The target is the cupin fold metalloprotein WbuC (a cupin domain-containing protein).

Target sequence: MIKQINQDTLCDLITKAAHSPRLRQNLNMHPAPEDDVQRLAIAMEPGTYVRIHRHPHTWEMLTALRGRFLVLIYDNSGEVTDRLWLGAETRLLEIPANTWHSVLSLDEGGVIFEVKHGAYQPVQEQDYLPGTPPEGEEGVKETLEWYAKAEVGETFSL

Starting minibinder sequence: NYEVIFYELLLEYVIKARRGEDASETARQLDETLAKMVPGARKRFLAEFEEAKADPQEHQFIRAI

This is the structural model for those sequences.
């Protein structure tokens, strides 16, 4: 079956994300979480929190379908090693397996497209960067503000 | 970390529900996990569990990017 993301799809996805408690909404193009290739659109708001994490089992390809995103890459100590503007300078990005990263939506109604290898796996405790707040807890707002200002060479700290 | 526990249980719940297996114990564990979360987190994750209960065949997990 041919699948597409058109303007109506984007508008619907953006609207759902803006009214979601988590300020995000997926549209999975893969038919099941067991699929060997995860491929999905994710609508995100500037307030959407992506905790610093890694995926040991897979690379991750990202492109912006709408809006701009600041992607930060970190080493194991939480030091920023790369600072990338997805949807502006960077059109398509591949993050290697086991690489610490975060994603910050910079524009209202942002939509990112993601491809990963392997079946869906929830992020494990050891694969969230220590010291980062869990979603819904104190420190999230401050973390989002830190993401927006962090430069290469700075280490995550609240 | 209740978020990690929540997503592990949610995946188990969805798999069981899609196979027509009894997921009632997993659902109780999800409710218990949600009850331990601070109110802001609980509200966010409850919405995802409610969607999975309503349509486990089409549930689209909210993913870490």
């Amino acid at each position: 079956m041919i699948k597409q993301i058109n303007q109506d799809t984007l508008c619907d996805l953006i609207t759902k994300a803006a009214h979601s408690p988590r300020l995000r909404q997926n549209l999975n193009m893969h038919p099941a979480p067991e699929d060997d290739v995860q491929r999905l659109a994710i609508a995100m708001e500037p307030g959407t929190y992506v905790r610093i994490h890694r995926h040991p089992h897979t690379w991750e390809m990202l492109t912006a379908l709408r809006g701009r995103f600041l992607v930060l890459i970190y080493d194991n100590s939480g030091e920023v090693t790369d600072r990338l503007w997805l949807g502006a300078e960077t059109r398509l990005l591949e993050i290697p397996a086991n690489t610490w990263h975060s994603v910050l939506s910079l524009d209202e109604g942002g939509v990112i497209f993601e491809v990963k290898h392997g079946a869906y796996q929830p992020v494990q405790e050891q694969d969230y960067l220590p010291g980062t707040p869990p979603e819904g807890e104190e420190g999230v707002k401050e973390t989002l503000e830190w993401y927006a200002k962090a430069e290469v060479g700075e280490t995550f700290s609240l | 970390n209740y978020e990690v526990i929540f997503y592990e249980l949610l995946l188990e719940y969805v798999i069981k529900a899609r196979r027509g297996e009894d997921a009632s114990e997993t659902a109780r564990q999800l409710d218990e996990t949600l009850a331990k979360m601070v109110p802001g987190a609980r509200k966010r994750f409850l919405a995802e569990f409610e969607e999975a209960k309503a349509d486990p065949q089409e549930h689209q997990f909210i993913r870490a990017i």

All structures here are computed, and each effect comes from comparing predicted interfaces rather than from measurement.

The mutant with I to Y at position 65, the binder's C-terminus, is classified as affinity-reducing in the prediction. Neither it nor the starting design is placed reliably on the target, so contacts cannot explain the difference. The starting design remains the reference, the design on which the next mutant is built.

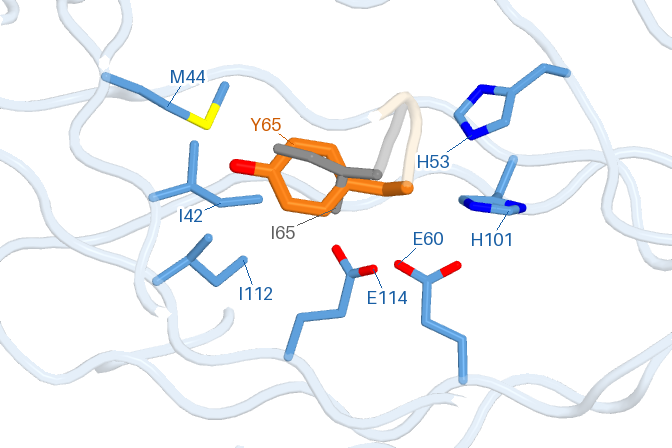
I to Y at position 65, with the old side chain in gray, the new one in orange, and target residues including I42, M44, H53 and H101 in blue. In every panel, a dashed line is a polar contact in that particular model; the text counts only contacts that most of the models share.

In the mutant with E to W at position 48, the predicted interaction with the target is weakened. A bulky aromatic ring replaces a carboxylate in helix 3, but the binding geometry is uncertain with either residue and the cause stays open. E48 is retained.

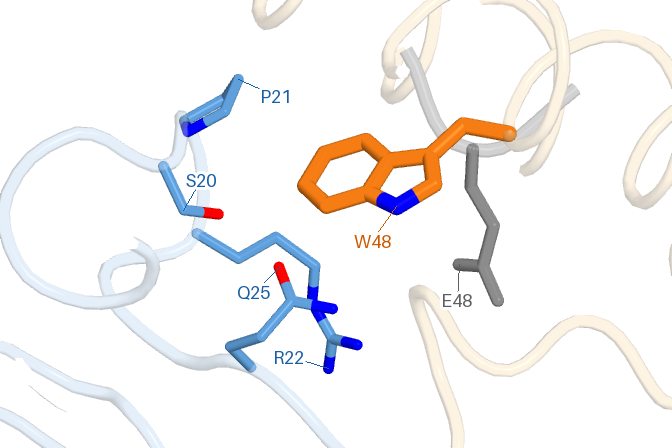
E to W at position 48, near target S20, P21, R22 and Q25.

Combining N to Y at position 1 with F to I at position 45 is a predicted loss for binding. The N-terminus gains an aromatic ring while helix 3 gives one up. Again no dependable arrangement emerges, and neither mutation can be blamed alone. Both are dropped.

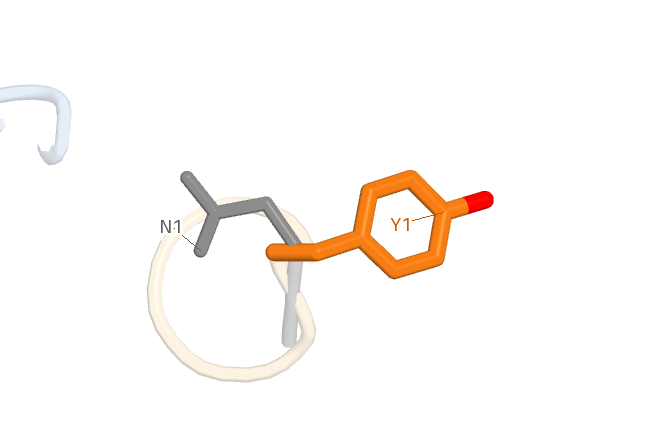
N to Y at position 1, with the old binder laid onto the new pose and no target residue close enough to draw.

When N to S at position 1 is introduced into the reference, predicted binding is greatly improved. The binder now settles into a defined position, where S1 hydrogen-bonds to target E125 through both its backbone and its side chain. A short hydroxyl side chain plausibly lets the two groups reach the same carboxylate and anchor the start of the chain. This mutant becomes the reference.

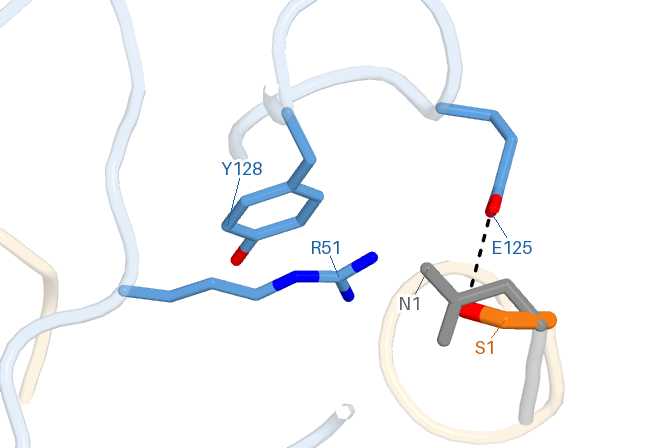
N to S at position 1, with target R51, E125 and Y128.

Pairing S to N at position 1 with F to M at position 45 leaves the binder's modelled hold much looser. In the reference, S1 bonds to target E125 and F45 rests against target E135, whereas the mutant has no well-defined placement. Losing serine is a likely cause, since the starting design also has N1 and is similarly unsettled, though methionine may contribute. The reference stands.

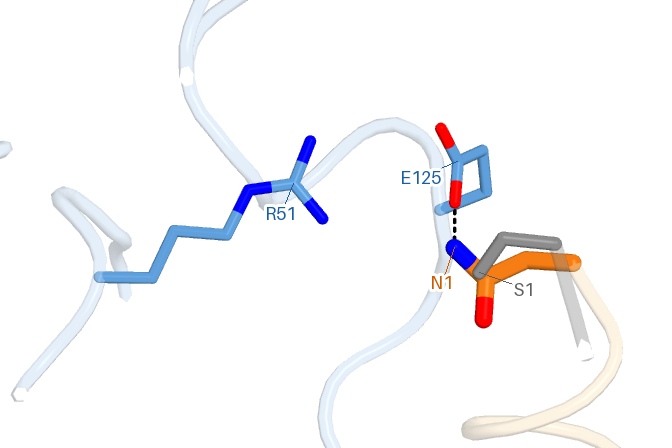
S to N at position 1, beside target R51 and E125.

The mutant with Q to L at position 60 is classified as roughly neutral for predicted affinity. In the binder's C-terminal loop, Q60 lies along the target strand at N26, L27 and N28, and hydrogen-bonds to the backbone and side chain of N28. Leucine gives up those bonds and lies against target Q25, N26 and L27, suggesting that nonpolar contact can compensate. Q60 is kept.

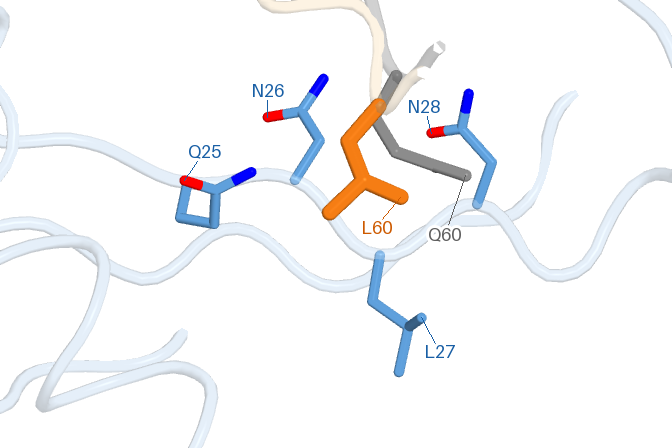
Q to L at position 60, alongside target Q25, N26, L27 and N28.

In the mutant with E to Q at position 3 and R to H at position 63, the computed interaction is essentially preserved. In helix 1, E3 forms a salt bridge with target R51 and a hydrogen bond to target Y128, but sits near the like charge of target E135. Neutral Q3 gives up both interactions and the repulsion, keeps a bond to the E135 backbone, touches target P134 and bonds to target E137.

In the C-terminal loop, H63 retains the backbone bond to target R24 and the contact with target Y120. It trades a hydrogen bond to target Y128 for one to Q38 and also meets target L40. Elsewhere, binder R44 gains a salt bridge with target E135, and binder Q60 loses a bond to target N28. These exchanges appear to balance, and the pair is not carried forward.

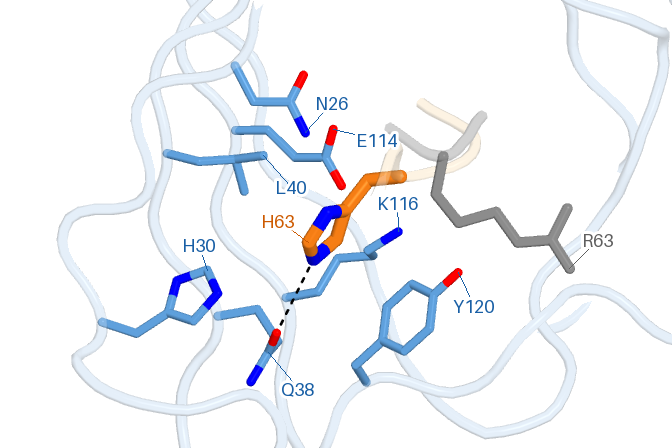
R to H at position 63, among target residues including Q38, L40, K116 and Y120.

G to K at position 40 together with F to G at position 45 is a large predicted loss for binding. In the reference, G40 only grazes target G136 and F45 leans on target E135, but the mutant cannot be placed with confidence. Removing the ring and putting flexible glycine there could unsettle helix 3, although the lysine's effect cannot be separated. Neither is retained.

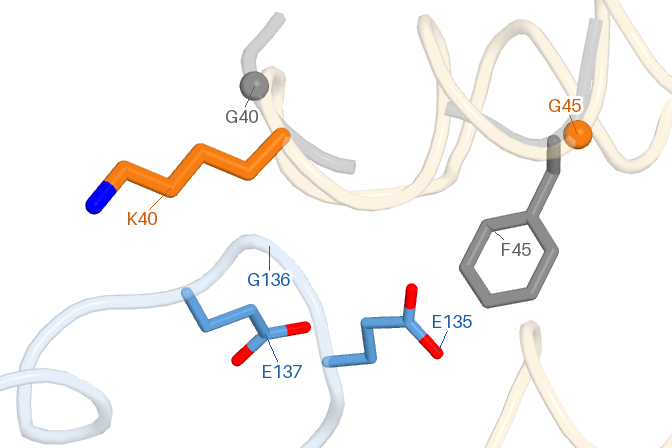
G to K at position 40 and F to G at position 45, with the mutant laid onto the earlier design's pose beside target E135, G136 and E137.

When A to R at position 41 enters the reference, predicted binding is sharply weakened. A41 in helix 3 fits against G136 in a target loop, and with arginine the binder no longer has a reliable position. A methyl group facing glycine allows a close approach that probably leaves little room for a long side chain. A41 stays.

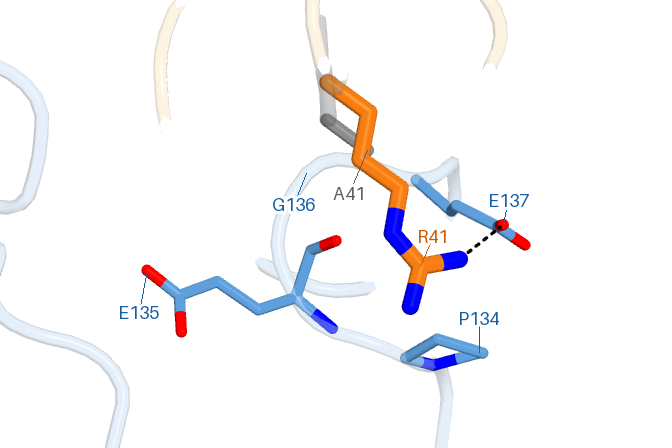
A to R at position 41, facing target P134, E135, G136 and E137.

E to I at position 8 leaves the predicted hold far looser than that of the reference. E8 in helix 1 contacts target P122, while the mutant's placement is too uncertain to assign contacts. Isoleucine might seem a natural partner for proline, but the result suggests that this site prefers a polar side chain or tolerates branching near the backbone poorly. The mutation is discarded.

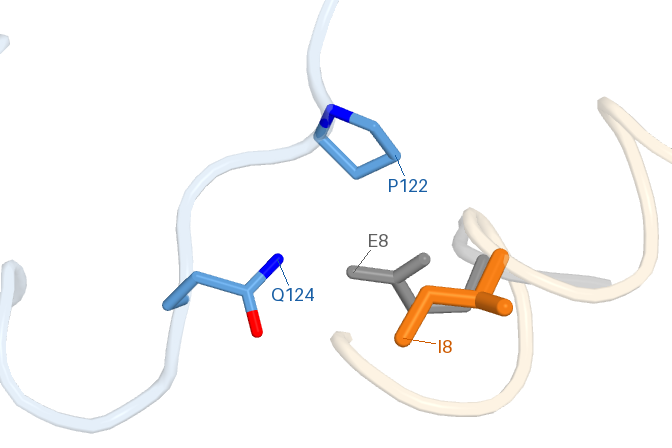
E to I at position 8, near target P122 and Q124.

The mutant with V to F at position 38 and I to V at position 62 is predicted to be affinity-reducing. Binder loop residue V38 lightly brushes target G136 and E137, whereas phenylalanine finds no lasting contact. Binder V62 still lies against target R22 and R24 but lacks the backbone bond that I62 makes to R22.

Binder R63 gains contacts with target H30, L40 and I42. However, binder E3 loses its bonds to target Y128 and the E135 backbone, and binder A41 parts from target G136. A poorer fit against that target loop may explain the decline, without singling out either mutation. The reference is unchanged.

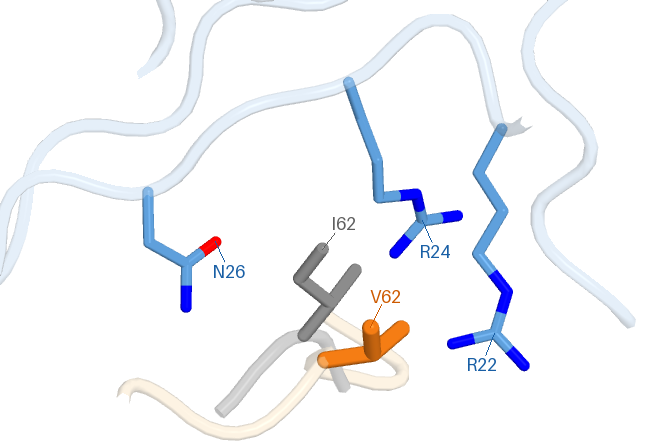
I to V at position 62, with target R22, R24 and N26.

In the mutant with I to V at position 65, the modelled interaction is about the same. I65 occupies a hydrophobic pocket of target I42, M44, L62 and V103, with backbone bonds to target H53, H55 and H101. Valine loses I42 and H55 but keeps the rest, and binder R63 gains contact with target L40. The pocket seems to accept a slightly smaller aliphatic group, but I65 remains in the reference.

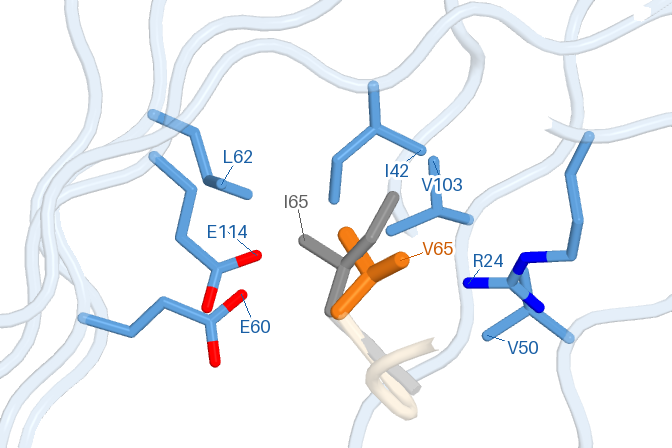
I to V at position 65, among target residues including I42, L62 and V103.

E to N at position 8 with R to L at position 44 is a large gain for predicted binding. N8 keeps the contact with target P122 and adds a hydrogen bond to target Q124, which an isoleucine side chain cannot offer. In helix 3, L44 loses arginine's bond to the backbone of target P21 but still sits against target P21, R22 and E135. Binder F45 and R63 gain contacts with target R22 and L40 respectively, while binder L11 leaves target P33.

The new amide bond partner and the removal of a positive charge beside target R22 may both help, though their shares are unknown. The double mutant becomes the reference.

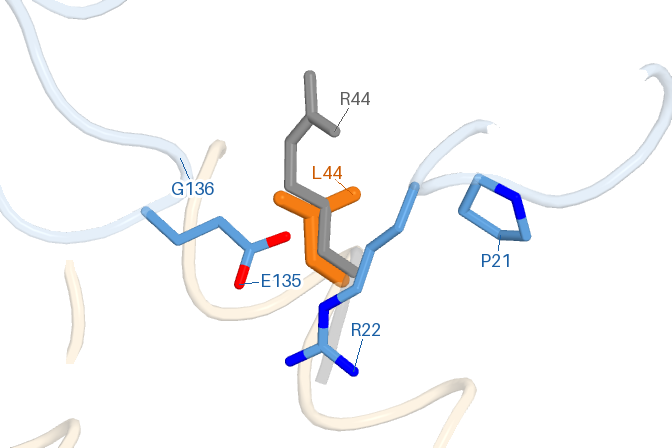
R to L at position 44, with target P21, R22, E135 and G136.

When E to Q at position 3 and Y to D at position 7 are introduced, computed binding is improved. Q3 again exchanges target R51 and Y128 for contact with P134 and a hydrogen bond to E137, keeping its bond to the E135 backbone without the charge repulsion. One helical turn along, D7 maintains contact with target P122 but loses tyrosine's bond to target R22. Binder L44 and I65 lose contact with target E135 and R24 respectively.

Relief of repulsion is a plausible benefit, but Q3 brings no net gain when paired with H63, so it cannot take the credit alone. Both mutations join the reference.

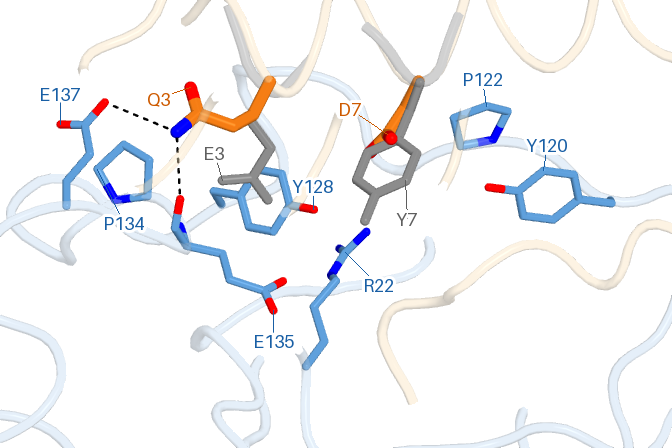
E to Q at position 3 and Y to D at position 7, with target residues including R22, P122, P134, E135 and E137.

Q to T at position 60 with A to S at position 64 leaves the expected hold much as it was. The shorter T60 touches target N26 and N28 but lacks glutamine's bonds to the L27 and N28 backbone. Further along the loop, S64 keeps the backbone bond to target K116 and loses contact with target H53. Binder R18 and L44 gain contacts with target P33 and E135, while binder D7 and I65 lose theirs with target P122 and L62. The contacts do not clearly explain why these losses cost so little. Neither mutation is adopted.

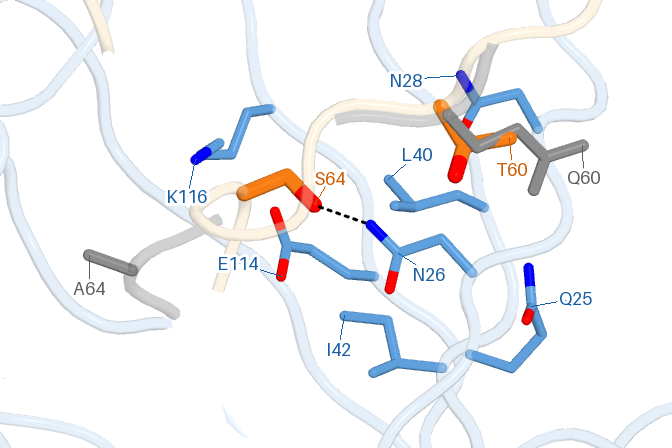
A to S at position 64 and Q to T at position 60, with the old binder laid onto the new pose near target residues including N26, N28 and K116.

The mutant with A to H at position 41 falls in the affinity-reducing class by prediction. A41 nestles against target G136, and their backbones share a hydrogen bond. Histidine replaces these contacts with a bond to target E137. Binder L44 regains target E135, but binder Q3 loses its contacts with target P134, E135 and E137. As with arginine, extra bulk probably disturbs the close fit to this loop, and A41 is kept.

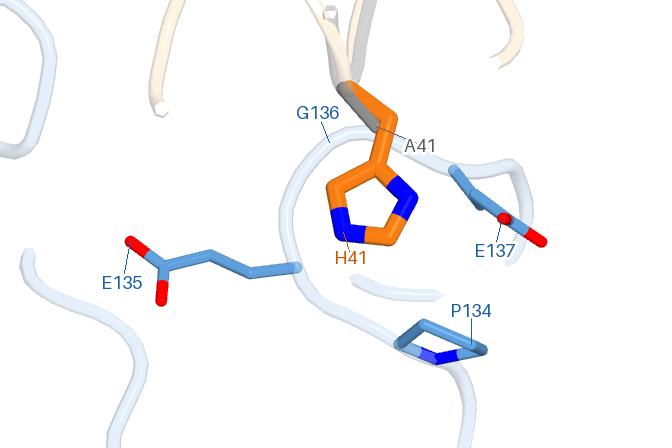
A to H at position 41, facing target P134, E135, G136 and E137.

In the mutant with R to Q at position 63, the predicted interaction is preserved. Glutamine keeps the backbone bond to target R24, the hydrogen bond to target Q38 and the contact with target Y120. It adds a bond to target K116 and touches target L40, while binder L44 regains target E135. A positive charge appears unnecessary here, but with no clear gain R63 stays.

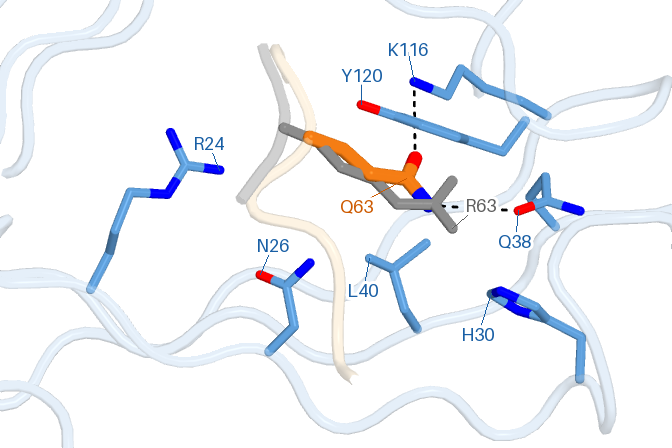
R to Q at position 63, with target residues including R24, Q38, L40, K116 and Y120.

The best design of the series carries S1, Q3, D7, N8 and L44. Its predicted binding ranks far above that of the starting design, and its interface is modelled with confidence.

Final sequence: SYQVIFDNLLLEYVIKARRGEDASETARQLDETLAKMVPGARKLFLAEFEEAKADPQEHQFIRAI

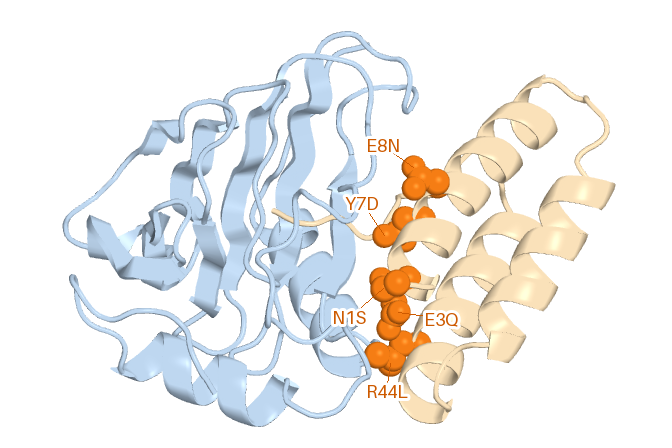
The whole final complex, with the target in pale blue, the binder in pale orange, and side chains that differ from the start as orange spheres.

The predictions favor a binder with a polar N-terminal region. The clearest preference is serine at position 1, bonded to target E125. Neutral amides at positions 3 and 8 reach target E137 and Q124, alongside D7 against target P122 and a nonpolar L44 against target P21 and R22, although these four are supported only in pairs. Helix 3 is best served by a small alanine at position 41 against target G136, with F45 resting on target R22 and E135 and acidic E48 pairing with R22.

The C-terminal loop holds the target largely through backbone hydrogen bonds and tolerates the substitutions tried at positions 60, 63 and 64. It ends best in an aliphatic isoleucine or valine at position 65, in the pocket of target M44, L62 and V103. The predictions disfavor asparagine at binder position 1, isoleucine at 8, bulky residues at 41, tryptophan at 48 and tyrosine at 65. Replacing F45 also warrants caution, since every mutant that does so ranks lower, though always with a second mutation present.